# Shaping a nanobody against a DUF493 family protein

The target is a DUF493 family protein from Bacteroidota, possibly a single domain of it. The site spans helices, strands and loops, mixing hydrophobic side chains with charged and polar ones.

Target sequence: MTEDELKKFKEKLVETTTFPSVYMFKFIVPSEHRNIALVENLFEEEADIHTKESESGKYISITATQVAMNAEEILHIYKKASEVKGIIFL

Starting nanobody: QLQLVESGGGLVQAGGSMRLSCAASRNVFNYEMGWHRQAPGKQRELVAKILADNTDYADSVKGRFTISRDNTKNTVYLQMNSLKVEDTAVYYCAALYGILGETYWGQGTQVTVSS

Co-folded model of the target and the binder:
């Protein structure tokens, strides 16, 4: 995500969310164990994480749920996740 | 600002084939890309969409149309085979950025199928 996209997303989060909040992150990554580990390491140990491979096996869907105390915690995760090559945000 | 430019439209005989291209002004890897069409006097309808390796098609085009993408060229394609007169429409490329709920549209390309 670009800095402009992160700014828009922050505005949307602040407008639509009361913190603290349980937040669900949804990512799609190319199907490699390295990418799963990179994304999983973004979350706290208590996060509820589920993965599912696509029918073709080319991609893995990662759903992670954890409590966010403010919008900046959520943005930080998206910012770090943007470093994963081929990641798609849902 | 994301810009989408369609090309490849024109006149084709029924039963023929045509490939549409949609060139994006920047990387659209993170977008759900799609083709919509609007025939005269009708509402715009979804034809095909692609996100990662997941594709979906309108029933009226299944088995005849194929959506694909080349991320190295920031381009999305619609291969249209076994064309019918009822496929005549303006075809629009669309990009949906789901996390922000933003949709971008091209200006459209005319496809005319003659019998």
């Amino acid at each position: 995500m670009t800095e402009d996209e992160l700014k828009k997303f922050k505005e949307k989060l602040v407008e639509t969310t009361t913190f603290p909040s349980v937040y669900m992150f949804k990512f799609i990554v190319p199907s490699e164990h390295r990418n799963i580990a990179l994304v999983e390491n973004l979350f706290e140990e208590e996060a509820d994480i589920h993965t599912k491979e696509s029918e073709s096996g080319k991609y893995i869907s990662i759903t992670a749920t954890q409590v966010a105390m403010n919008a900046e915690e959520i943005l930080h995760i998206y910012k770090k996740a943007s470093e994963v090559k081929g990641i798609i945000f849902l | 600002q994301l810009q989408l430019v369609e090309s490849g439209g024109g006149l084709v005989q029924a039963g023929g084939s045509m490939r549409l291209s949609c060139a994006a002004s920047r990387n659209v890897f993170n977008y759900e890309m799609g083709w919509h069409r609007q025939a005269p006097g009708k509402q715009r309808e979804l034809v095909a969409k692609i996100l990662a390796d997941n594709t979906d098609y309108a029933d009226s085009v299944k088995g005849r149309f194929t959506i694909s993408r080349d991320n190295t060229k920031n381009t999305v394609y619609l291969q249209m085979n076994s064309l019918k007169v009822e496929d005549t429409a303006v075809y629009y490329c669309a990009a949906l950025y789901g996390i922000l709920g933003e949709t971008y549209w091209g200006q459209g390309t005319q496809v005319t199928v003659s019998s």

All structures and binding changes here are computational predictions, not experimental observations. Residues are numbered sequentially along each chain, not by an antibody scheme, and substitutions are always in the binder.

Initially, the binder's CDR1 pairs R26 with target E5 and rests F29 on target G86 and I88. In CDR2, L51 meets target I88, A52 and D53 meet target Y59, and D53 hydrogen-bonds to target S56. In CDR3, Y97, I99 and L100 cover the helical target residues E5, K8, F9 and Y78, while E102 forms a salt bridge with target K8.

## CDR2 and CDR3 across the site

Problem 1. How does R26Y/D53R/I99V/L100Y compare with the starting design?

Solution. R26Y/D53R/I99V/L100Y is a far poorer predicted binder. It replaces the side chains that bond to target E5 and S56 and reshapes those against target F9. The mutant cannot be placed reliably, so its contacts are unknown and no single substitution can be blamed.

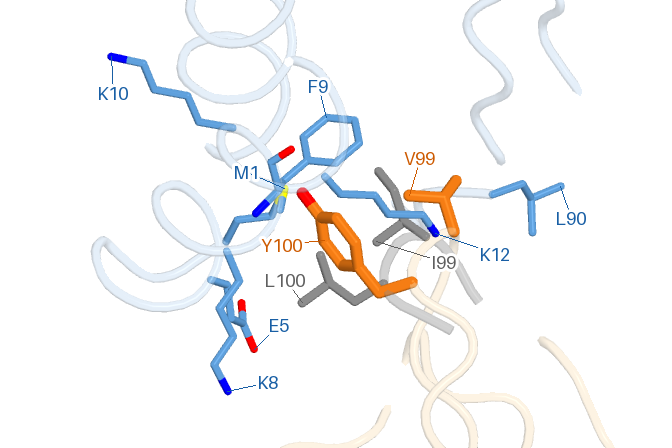
I99V/L100Y overlaid on the earlier pose near target E5, K8 and F9, with old side chains gray, new ones orange and target residues blue. The close-ups each come from a single predicted structure, whose polar contacts are dashed; the text goes by what most predictions agree on, which may be fewer bonds.

Problem 2. What does L51I/D53L do to the starting design?

Solution. With L51I/D53L, predicted affinity falls sharply. Isoleucine moves the branch point of the side chain against target I88, and leucine cannot reproduce the aspartate's hydrogen bond to target S56. Either could matter, but no dependable pose emerges.

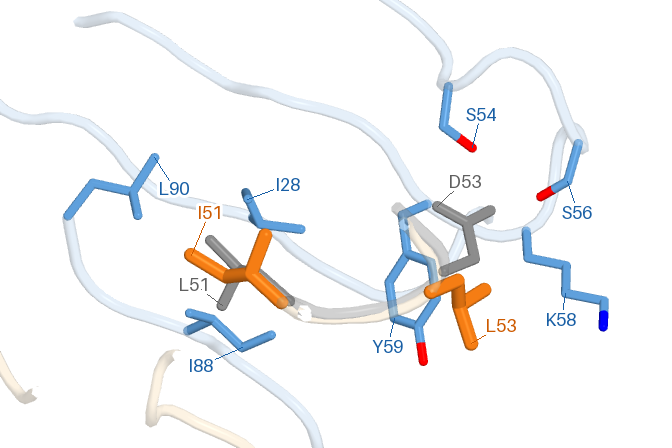
L51I/D53L overlaid on the earlier pose near target S56, Y59 and I88.

Problem 3. What follows from G98P alone?

Solution. G98P is predicted to be highly advantageous and becomes the running best. The glycine has no lasting target contact, whereas proline lies against target L90. Binder L51 also reaches target I28, while binder D53 leaves target K58. Proline probably helps by adding nonpolar surface and restricting the flexibility of CDR3.

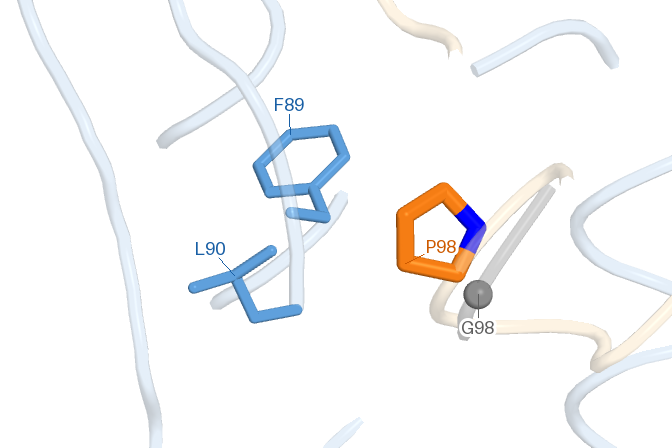
G98P beside target F89 and L90.

Problem 4. With P98 carried forward, how does F29Y/N30S/D53I/I99L fare?

Solution. F29Y/N30S/D53I/I99L is predicted to be tolerated, without displacing the running best. Binder Y29 gives up target Y59 but hydrogen-bonds to the target's G86 backbone, and position 30 stays peripheral. Binder L99 keeps the isoleucine's contacts and adds target M1. Binder I53 still meets target Y59 but forfeits hydrogen bonds to target S54 and S56, and binder Y97 loses its bond to target E5. Gains and losses may cancel.

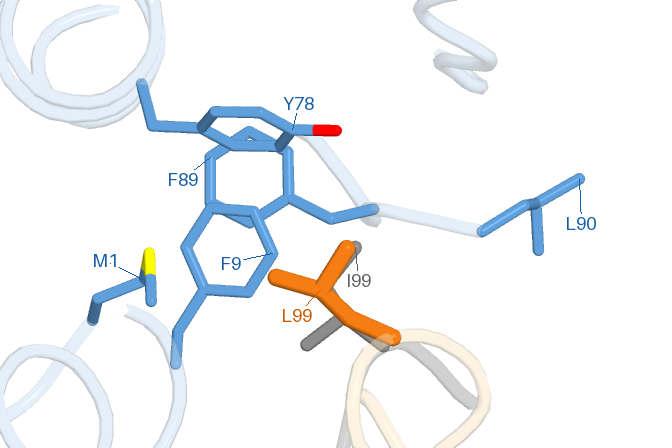
I99L among target M1, F9, Y78 and F89.

Problem 5. What does D53R do by itself?

Solution. D53R makes the modelled interaction much weaker. Arginine retains contact with target Y59, but loses the bonds to target S54 and S56 and brings positive charge close to target K58. Contacts also rearrange around target E5. Since the tolerated I53 mutant lacks those serine bonds too, repulsion or bulk is a likelier cause than their loss alone.

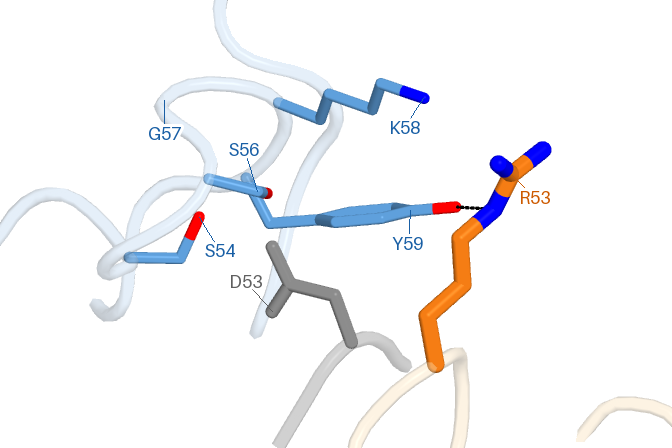
D53R beside target S54, S56, K58 and Y59.

## CDR1 and its neighbouring loops

Problem 6. How does F29I/N30G compare with the running best?

Solution. F29I/N30G is a better predicted binder, and both substitutions are carried forward. Binder F29 lies against target Y59, G86 and I88, whereas isoleucine only brushes the latter two. Position 30 stays marginal, and binder L51 loses target I28. These thinner contacts do not explain the gain.

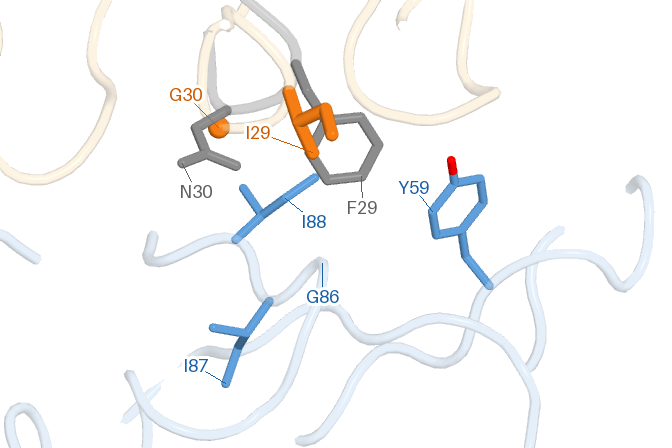
F29I/N30G near target Y59, G86, I87 and I88.

Problem 7. What happens with G30Y/A52D/Y97N/I99R?

Solution. G30Y/A52D/Y97N/I99R is predicted to be severely damaging. In the running best, binder I99 nestles among target F9, Y78, F89 and L90, and binder A52 meets target Y59. Burying charges there is plausibly costly, and Y97N may disturb a hydrogen bond to target E5. Without a trustworthy pose, these remain inferences.

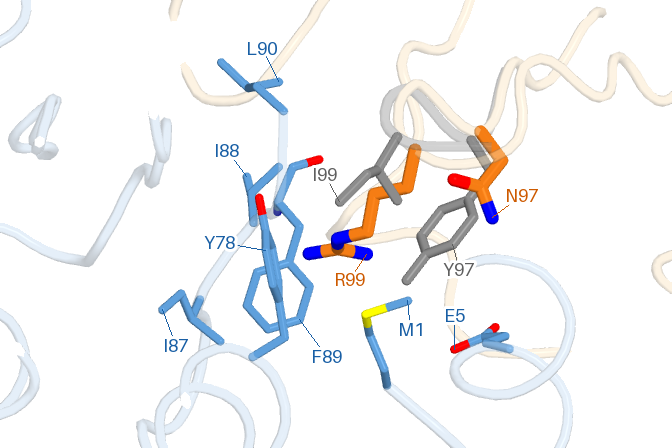
Y97N/I99R overlaid on the earlier pose near target E5, Y78 and F89.

Problem 8. How does G30E/A52V/I99V/L100P fare?

Solution. Predicted affinity falls steeply for G30E/A52V/I99V/L100P, and its placement is uncertain. Valine shortens the hydrophobic side chain at 99. Proline at 100 removes a leucine that covers target E5, K8 and F9, and constrains the backbone. Poorer CDR3 packing is one possible cause.

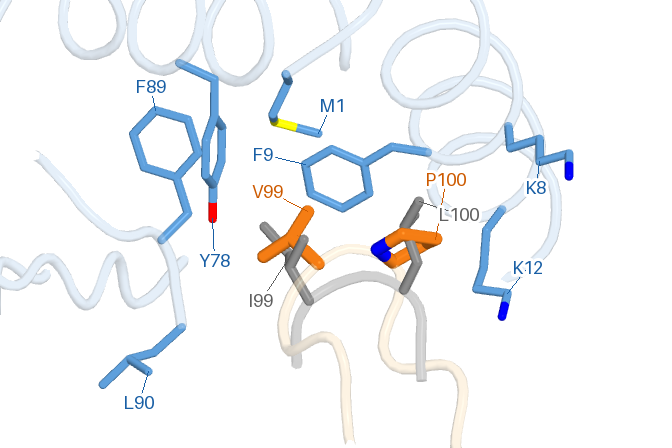
I99V/L100P near target K8, F9, K12 and Y78.

Problem 9. What is the effect of Y31N/A52W/D53Q/I99L?

Solution. Y31N/A52W/D53Q/I99L greatly weakens the modelled interaction, leaving no well-defined pose. I99L appears in a tolerated mutant, so suspicion falls elsewhere. Tryptophan may crowd target Y59, and glutamine may be too long to preserve the bonds to target S54 and S56.

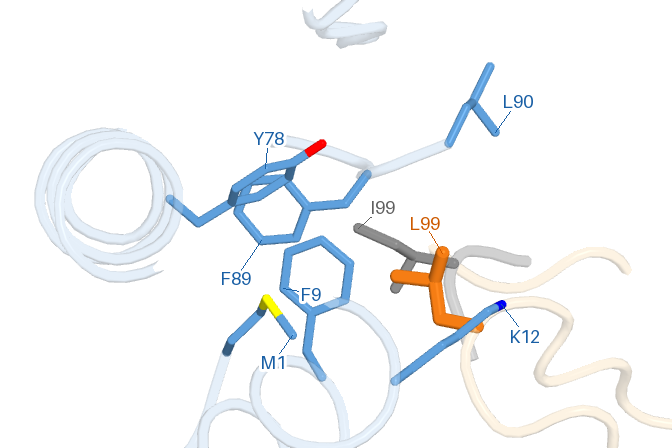
I99L overlaid on the earlier pose near target F9, Y78 and F89.

Problem 10. What does I29F/L96D/Y97L/E102D do?

Solution. I29F/L96D/Y97L/E102D is a poorer predicted binder. Binder F29 regains fuller contact with target G86 and I88, and binder D102 preserves the salt bridge to target K8. Binder L97 touches target E5, but the hydrogen bond passes to binder Y31. Binder D53 loses its bond to target S54. Position 96 has no steady target contact before or after, though a charge there might unsettle the loop.

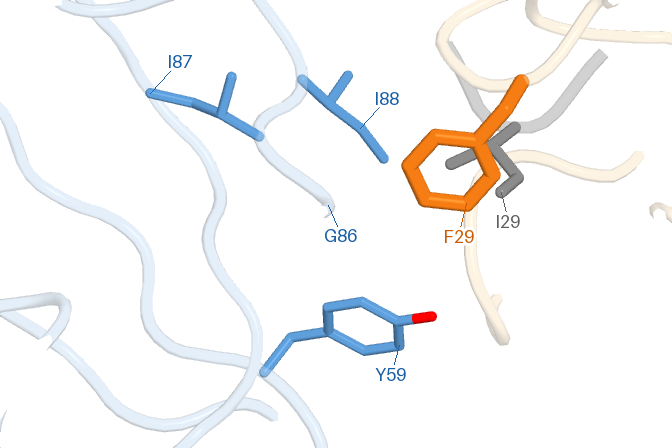
I29F near target Y59, G86 and I88.

## CDR2 and the target's serine loop

Problem 11. How does Y31F/L51Y/D53A/Y97L compare?

Solution. Y31F/L51Y/D53A/Y97L is predicted to be very damaging, and no reliable arrangement is found. Alanine cannot supply the side-chain bonds to target S54 and S56, while tyrosine may be too bulky against target I88. The other substitutions remove hydroxyls near target E5, and their share cannot be separated here.

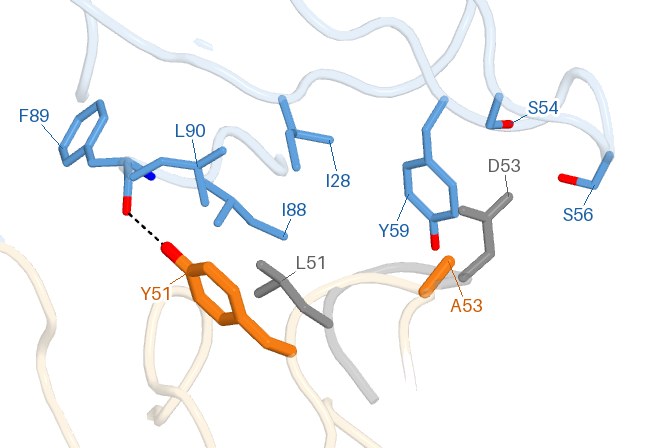
L51Y/D53A near target S54, S56, Y59 and I88.

Problem 12. What follows from L51T/D53L?

Solution. The modelled interaction gets far weaker with L51T/D53L. The smaller, polar threonine lets go of target I88. Leucine at 53 leaves target S54, S56 and Y59 for target I28 and S61. Binder I99 also loses target F89, L90 and its backbone bond to target K12, suggesting that changes in CDR2 can shift the whole binder.

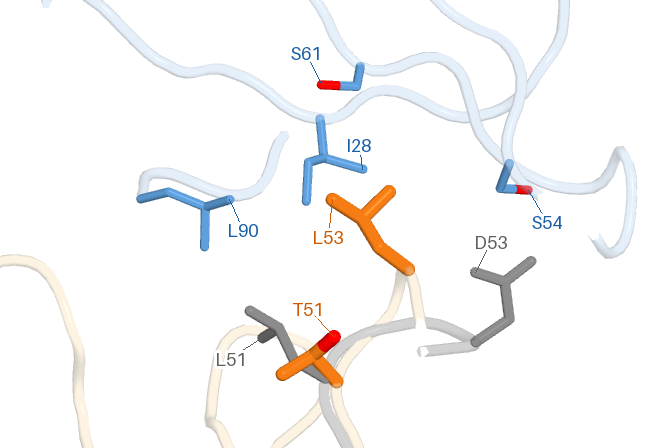
L51T/D53L near target I28, S54 and S61, with the old binder overlaid on the new pose.

## The helical face and surrounding contacts

Problem 13. What does G30Y/I99F do?

Solution. G30Y/I99F leaves predicted affinity about level, so the running best stands. Binder Y30 reaches target G86 and I87. Binder F99 keeps target F9, Y78 and F89, trades target L90 for M1, and bonds backbone to backbone with target F89. The backbone bond to target K12 passes to binder L100. This hydrophobic patch apparently has room for a phenyl ring.

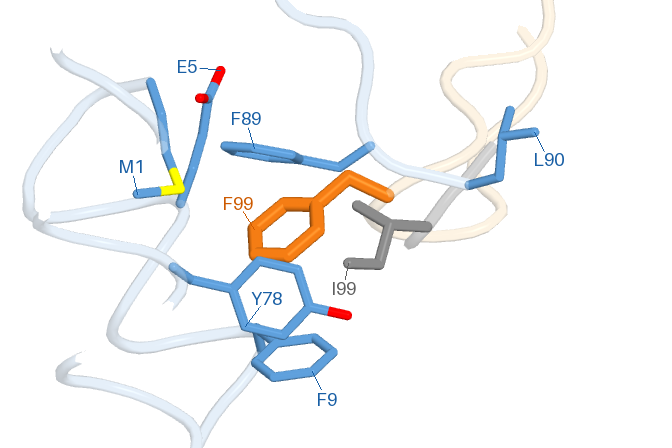
I99F among target M1, F9, Y78 and F89.

Problem 14. How does Y31F/N54K/T55I/Y97L fare?

Solution. Predicted affinity rises with Y31F/N54K/T55I/Y97L, which becomes the running best. Binder L97 meets target E5 without the tyrosine's hydrogen bond, and position 31 still only grazes that glutamate. Binder positions 54 and 55 still lack steady target contacts. Elsewhere, binder D53 settles against target S56, and binder I99 exchanges target L90 for M1. The benefit may be indirect, and no substitution earns individual credit, especially as Y97L also occurs in poorer mutants.

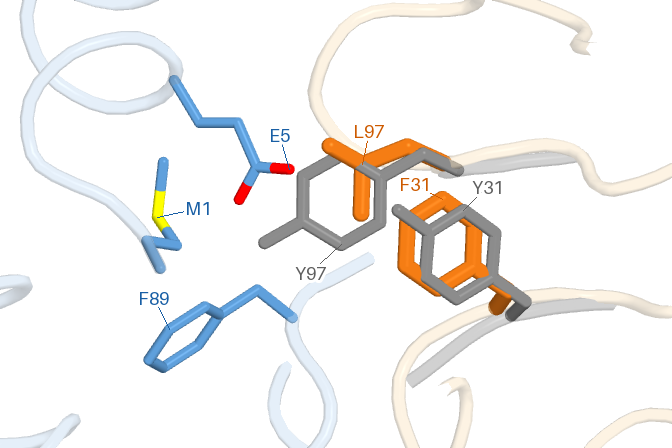
Y31F/Y97L near target M1, E5 and F89.

Problem 15. What is the effect of R26N/A52W/P98D/I99Y?

Solution. R26N/A52W/P98D/I99Y is a much poorer predicted binder, with no convincing pose. It removes the charge paired with target E5 and the proline against target L90, and enlarges the side chains facing target Y59 and F9. Losing proline is a plausible contributor, given the effect of G98P alone.

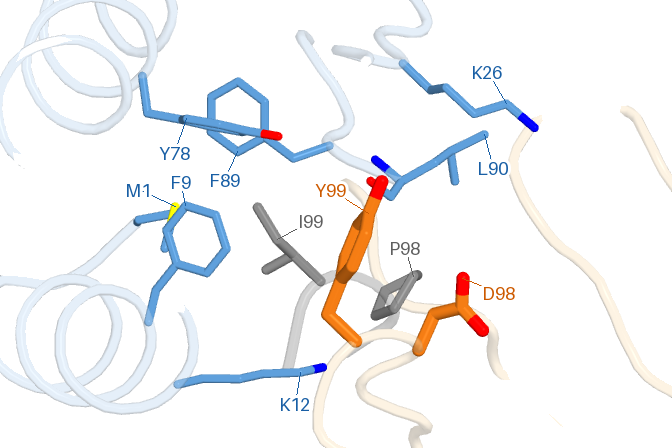
P98D/I99Y overlaid on the earlier pose near target F9, Y78 and L90.

Problem 16. What happens with A52P/L97V/I99L/G101D?

Solution. For A52P/L97V/I99L/G101D, predicted affinity falls a long way, and the binding geometry is unresolved. Proline may distort CDR2 beside target Y59, and valine has less reach toward target E5. Aspartate at 101 could in principle attract target K12, but replaces a glycine whose flexibility the loop may need.

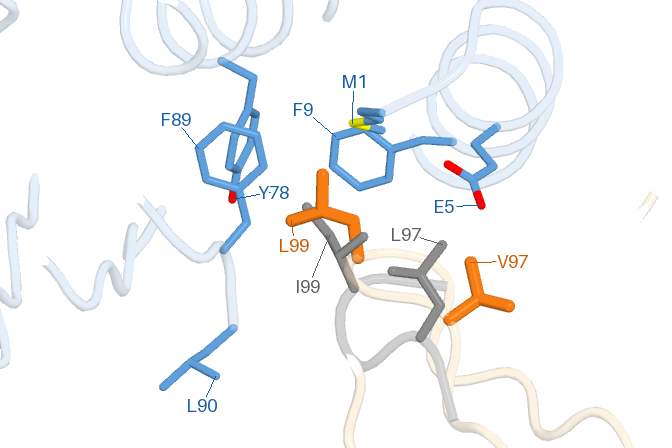
L97V/I99L near target E5, F9, Y78 and F89.

Problem 17. How does L51M/A52L/D53Q/L97H compare?

Solution. L51M/A52L/D53Q/L97H is predicted to be strongly damaging. Binder M51 loses target I88, and binder L52 meets target L90 instead of Y59. Binder Q53 abandons the target's serines and only skims its E55. Binder H97 gains a hydrogen bond to target E5, but binder I99 loses its backbone bond to target K12. Displacement of CDR2 probably outweighs the new contacts.

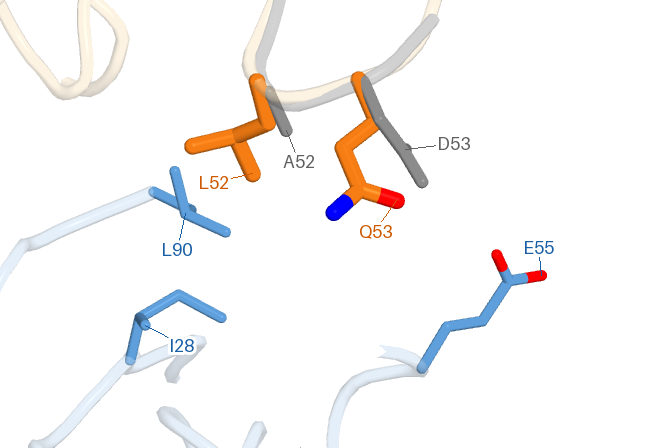
A52L/D53Q near target I28, E55 and L90, with the old binder overlaid on the new pose.

## The whole interface

The overall best is mutant 14, which carries F29I/N30G/Y31F/N54K/T55I/Y97L/G98P and is a far better predicted binder than the starting design.

Its sequence: QLQLVESGGGLVQAGGSMRLSCAASRNVIGFEMGWHRQAPGKQRELVAKILADKIDYADSVKGRFTISRDNTKNTVYLQMNSLKVEDTAVYYCAALLPILGETYWGQGTQVTVSS

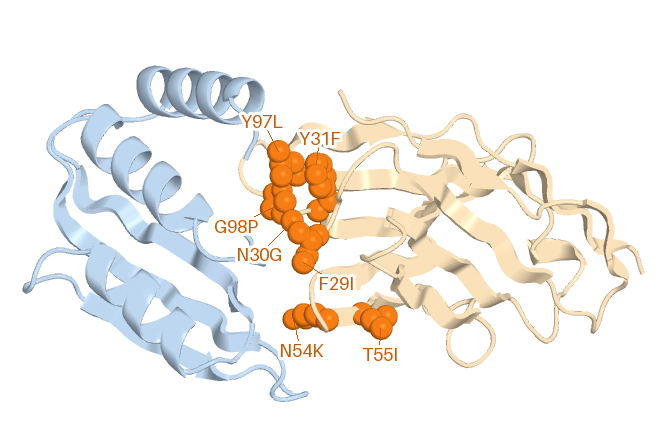
The final complex, with the target pale blue, the binder pale orange and side chains that differ from the start as orange spheres.

The predictions favor a CDR3 with a hydrophobic centre. Proline at 98, against target L90, is the only substitution shown to help by itself. Position 99 suits a sizeable nonpolar side chain facing target F9, Y78 and F89: isoleucine, with leucine or phenylalanine tolerated in some combinations. Binder L97 and L100 cover the helix, flanked by salt bridges from binder R26 to target E5 and binder E102 to target K8.

In CDR2, they favor leucine at 51 against target I88, a small alanine at 52 against target Y59, and aspartate at 53 bonding to target S54 and S56. Binder positions 29 and 30 are more permissive.

The clearest thing to avoid is arginine at 53, beside target K58. Replacing binder L51, A52 or L100, or putting charge at 98 or 99, also accompanies large predicted losses, though always alongside other substitutions.